# Designing a minibinder against a YHS domain-containing protein

The target is a YHS domain-containing protein from Hyphomicrobiales.

Target sequence: MRTPRLFGPLLGIACAGLLAGAAQATPGLTERVVSDPASGIALYGYDPVAYFTDGRPVQGRRDIEVEWGGAAWRFESEANRAAFLSKPEAYAPRYGGYDPRAVARGVAAAGHPLLFRISGDRLYLFRSPEDRDAAANLREADAAWPKLRRQLIEN

Starting minibinder: SAAAVAFEVAPGVEFQVDPELRVSYRRPGDDDFKPLSADDPEGAPLFLVNGKEPTKEELDDIIFQIRMASFQGNEEELGLRIVRLP

All structures and outcomes here are computational predictions, not laboratory measurements.

## Helix 2 and the target's H112 loop

The first variant, E20V+F64V, ranks far lower than the starting design, our initial reference. Binder E20, in a loop, forms a salt bridge and a backbone hydrogen bond with target R132. F64, on helix 2, lies against target Y44, G111, H112 and R127. Valine can supply neither the charge nor the broad ring, and the variant has no reliable pose, though either substitution could be responsible.

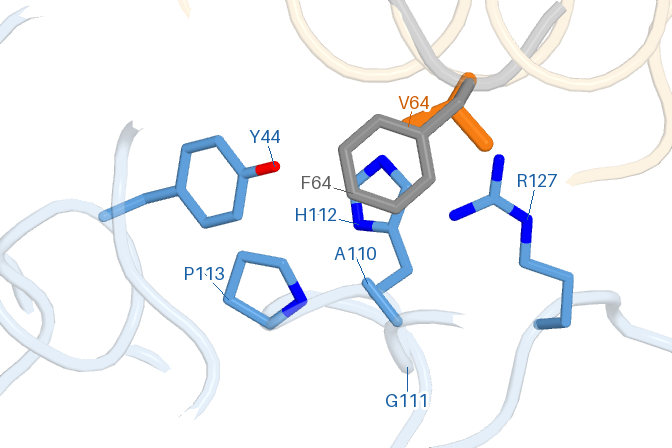
F64V, with the variant laid onto the earlier pose near target Y44, H112 and R127; the old side chain is gray, the new one orange and target residues blue. Dashes in these pictures mark polar contacts in a single prediction; the discussion ignores those that don't recur across predictions.

M68E is predicted to be severely damaging. One turn further along helix 2, the methionine nestles among target Y44, Y46, H112 and P113. With glutamate, no convincing binding mode emerges, plausibly because a carboxylate must shed water to sit among these rings.

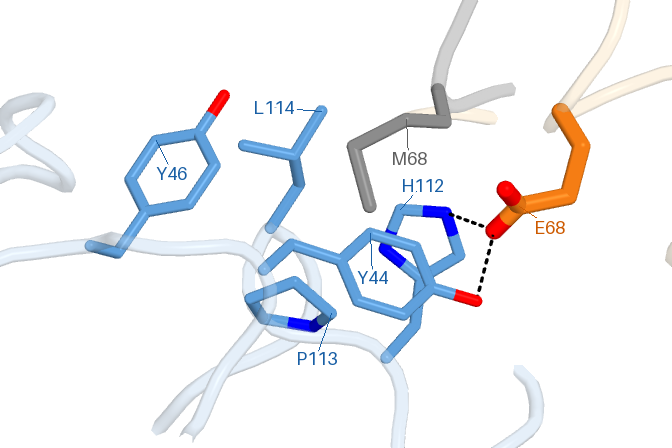
M68E beside target Y44, Y46, H112 and P113.

M68N also ranks lower, though less drastically, and its placement is again uncertain. Asparagine is neutral, so charge is unlikely to be the whole problem. A short, polar amide probably cannot replace methionine's nonpolar surface.

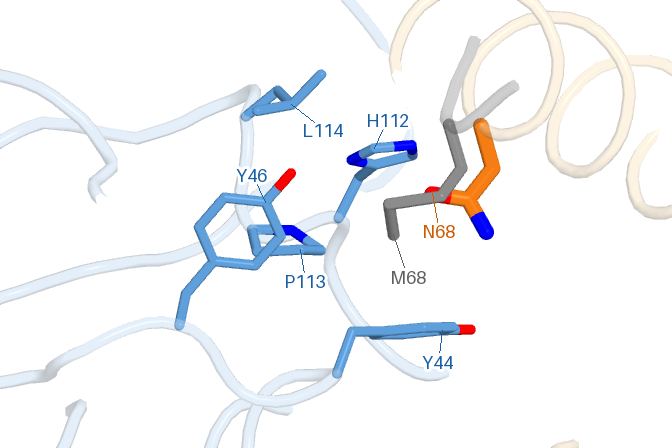
M68N beside target Y44, Y46, H112 and P113.

S1T+D32E+F64Y is predicted to be advantageous and becomes the reference. At the binder's N-terminus, T1 rests on target Y98, whereas serine had no stable partner. Loop position 32 makes no lasting contact either way. Y64 stays against target G111, H112 and R127, trades Y44 for A110, and hydrogen-bonds to the G111 backbone. As the pose adjusts, binder F71 picks up Y44 and M68 leaves P113. A ring with an added hydroxyl seems well suited to exposed loop backbone, but the credit cannot be divided among the three substitutions.

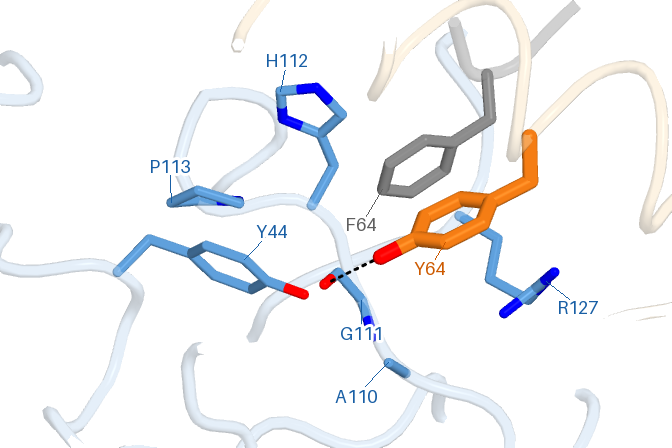
F64Y near target Y44, A110, G111, H112 and R127.

On this background, M68G is predicted to destabilize the complex sharply, leaving no dependable pose. Glycine removes the side chain that covers target Y44 and H112, and it may also weaken the helix.

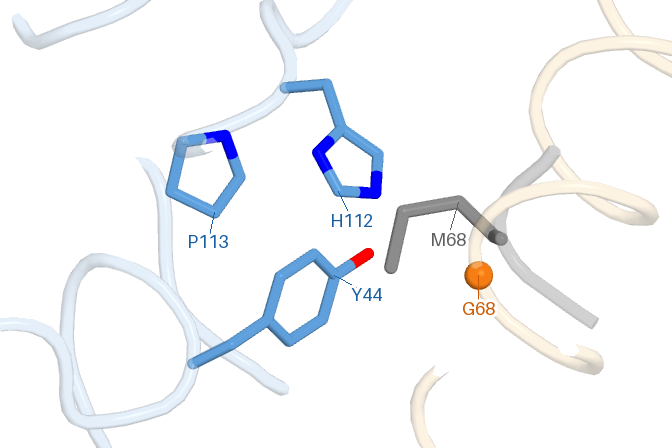
M68G near target Y44, H112 and P113.

## The N-terminal loop and the helices

E8Q ranks higher and is carried forward. In the binder's N-terminal loop, glutamate only grazes target L10, while glutamine settles against target F7 and C15. The binder repositions, and its T1 gains a contact with target E31. A neutral amide is probably easier than a carboxylate to lay against this hydrophobic stretch.

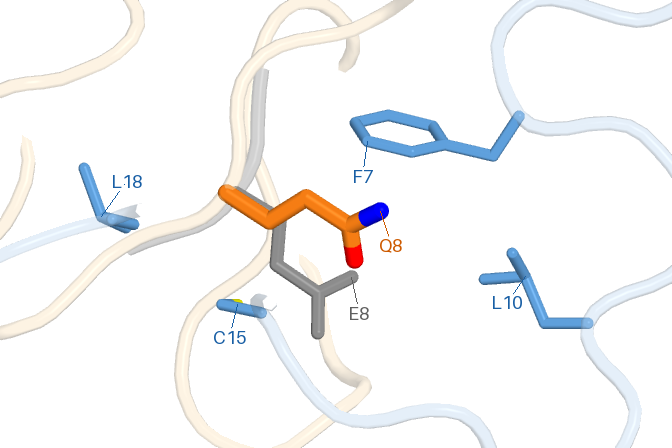
E8Q with target F7, L10, C15 and L18.

With A10R+Q65L, the design ranks much worse. Neither original residue holds on to the target. R10, in the loop, now brushes target F7, and L65, on helix 2, meets target L18. However, the pose moves, separating binder T1 from target E31 and breaking a backbone hydrogen bond between binder A2 and target A108. The new contacts apparently do not repay those losses.

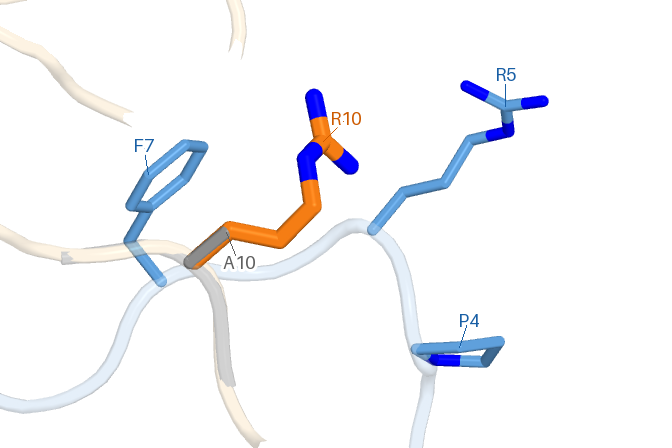
A10R near target P4, R5 and F7, with the old binder laid onto the new pose.

F7M is far inferior by the score. The binder's phenylalanine only skims target C15 and L18, and methionine does no more with I13, so direct contacts hardly explain the drop. The pose changes, and the T1 and A2 contacts again disappear. Perhaps the ring helps organize the binder's own loop.

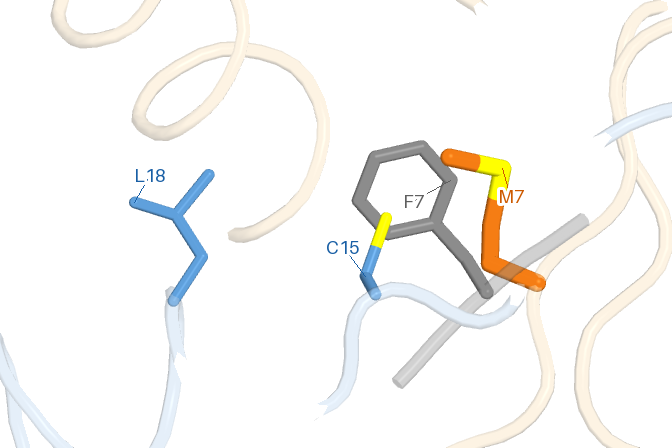
F7M near target C15 and L18.

M68F+E77Q is predicted to be strongly damaging. F68 keeps methionine's partners, target Y44 and H112, and adds P113 and a backbone hydrogen bond to H112. Q77, on helix 3, grazes target L10 where glutamate had no regular contact. Elsewhere, binder A2 loses target A108, R67 loses its salt bridge to target E130, and D60 switches from target R101 to R127. The rigid ring may displace the helix, although E77Q could also contribute.

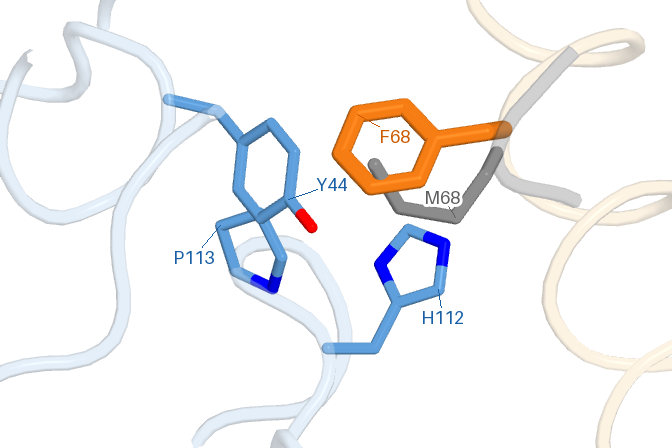
M68F with target Y44, H112 and P113.

V9I ranks lower. Valine in this binder loop has no persistent partner, whereas isoleucine forms a backbone-to-backbone hydrogen bond with target C15. That bond does not use the extra methyl group, so it probably reflects the altered pose, which also takes binder T1 off target E31.

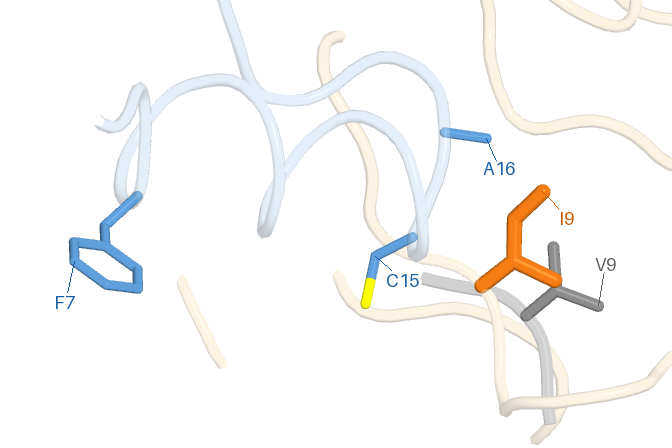
V9I near target F7, C15 and A16.

F7E is predicted to destabilize the complex. The binder's glutamate exchanges the ring's glancing contacts for packing and a salt bridge with target R5, and binder Q65 reaches target L18. Yet in the shifted pose, T1 and A2 lose target E31 and A108. The same losses follow both a nonpolar and a charged replacement, which suggests that phenylalanine itself helps position the N-terminus.

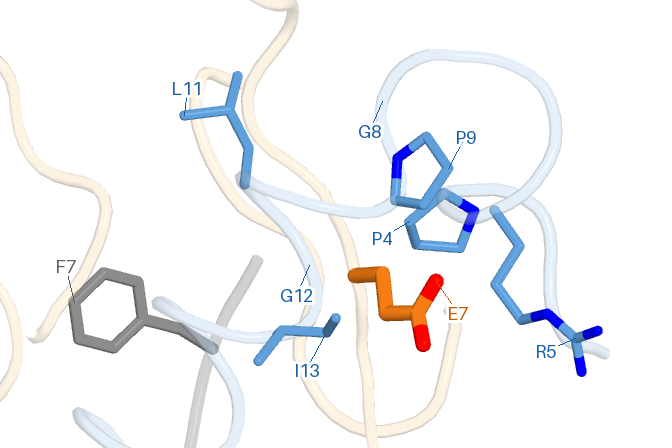
F7E near target P4, R5, G8 and P9, with the old binder laid onto the new pose.

Q72E ranks worse as well. Both side chains at this helix 2 position sit at the fringe of target Y44. The pose moves and binder T1 loses target E31, but the local contacts offer no explanation. A charge may be unwelcome so close to the aromatic patch.

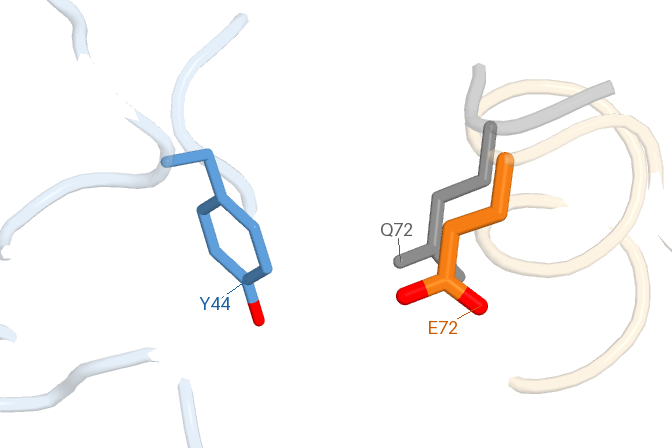
Q72E beside target Y44.

## Around target R127 to D133, and helix 3

E20D+E77Y is predicted to be highly damaging. In the current reference, binder E20 only lightly touches target L115, P129 and R132. Aspartate forms a salt bridge with R132 but lies close to the like-charged D133, while Y77 finds no stable partner. In the rearranged complex, binder R22 pairs with target E130, D60 again moves from target R101 to R127, and T1 and A2 lose target E31 and A108. Extra salt bridges do not rescue this variant, and neither substitution can be singled out.

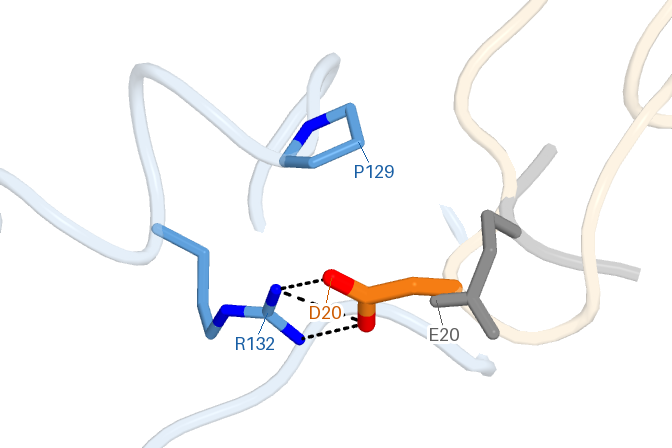
E20D near target P129 and R132.

R22Y+P45A is superior by the score and becomes the reference. On binder strand 2, R22 forms a salt bridge with target D133 but also sits near the positive R132. Tyrosine drops both interactions and lies against target P129 and E130; aromatic rings often pack well on proline. Position 45 has no steady target contact before or after, though alanine may steady helix 1. The tyrosine is the more visible explanation, but it is not tested alone.

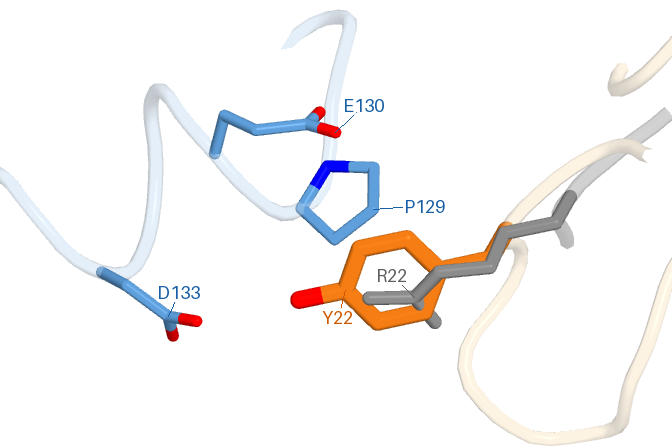
R22Y with target P129, E130 and D133.

E77V ranks lower. Neither residue engages the target consistently, so although the pose shifts, the contacts do not account for the result. Valine is a poorer helix former than glutamate, which might matter in helix 3.

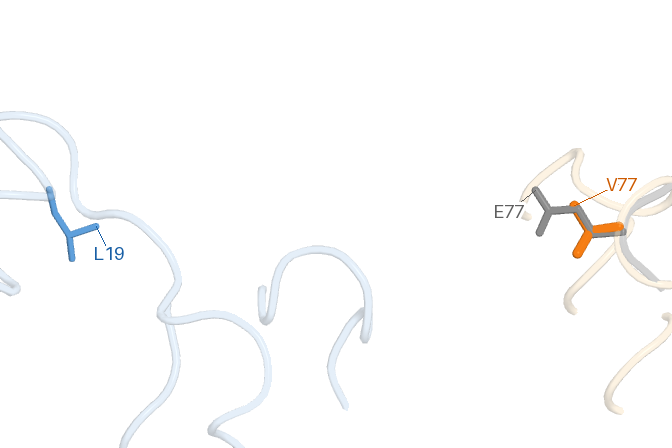
E77V near target L19.

D61N is predicted to be damaging. On helix 2, the aspartate forms a salt bridge with target R127, which asparagine reduces to a hydrogen bond. The binder moves, gaining contacts from its A2 and F7 to target A109 and A16, respectively, while Y64 comes off target A110 and H112. Since the two side chains are nearly the same size, the lost charge is the likely cause.

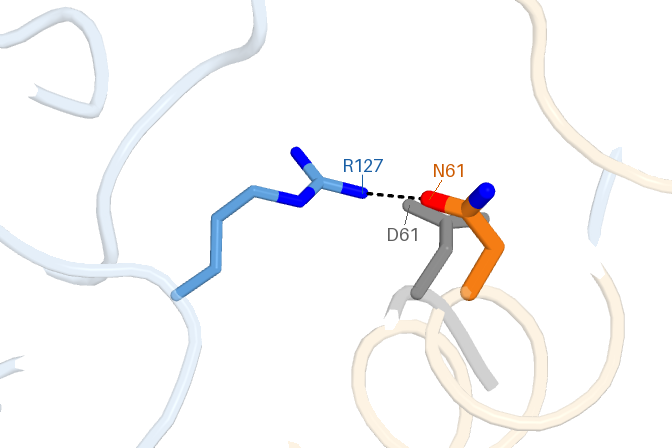
D61N beside target R127.

## The whole interface

The best design carries S1T+E8Q+R22Y+D32E+P45A+F64Y. It ranks far higher than the starting design, and its interface is predicted with confidence.

Final sequence: TAAAVAFQVAPGVEFQVDPELYVSYRRPGDDEFKPLSADDPEGAALFLVNGKEPTKEELDDIIYQIRMASFQGNEEELGLRIVRLP

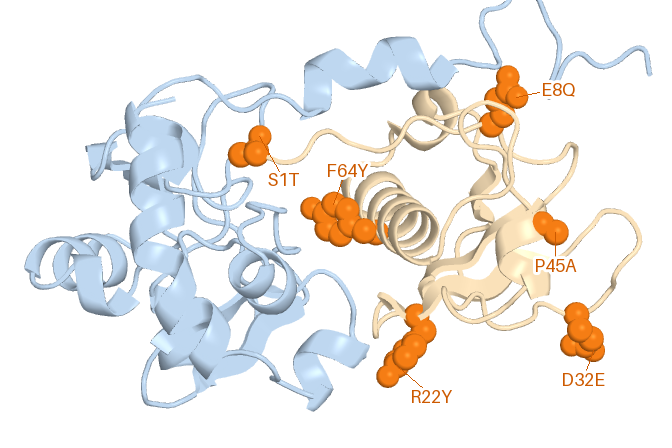
The final complex, with the target pale blue, the binder pale orange and side chains that differ from the start as orange spheres.

The predictions favor a binder that covers the target's Y44, Y46 and H112–L115 patch with nonpolar side chains, here L21, M68 and F71. Position 68 appears to need a long, flexible hydrophobe: glutamate, asparagine and glycine all rank lower, as does phenylalanine in a double substitution. The favored variants put tyrosine at 64, against target A110, H112 and R127, and at 22, against target P129 and E130, although both arrive with other changes.

Around this core, the modelled interface pairs binder D60 with target R101, D61 with R127, and R67 with E130. The evidence for keeping a negative charge is clearest at 61.

In the binder's N-terminal loop, the predictions favor phenylalanine at 7, neutral glutamine at 8 and valine at 9. T1 rests on target Y98, P11 rests on target L6, and the A2 backbone bonds to target A108, a link lost in several of the lowest-ranking variants.

The changes to avoid are polar or tiny residues at 68, a negative charge at 72, valine at 77, and substitutions that gain a local contact while pulling the binder off its existing ones.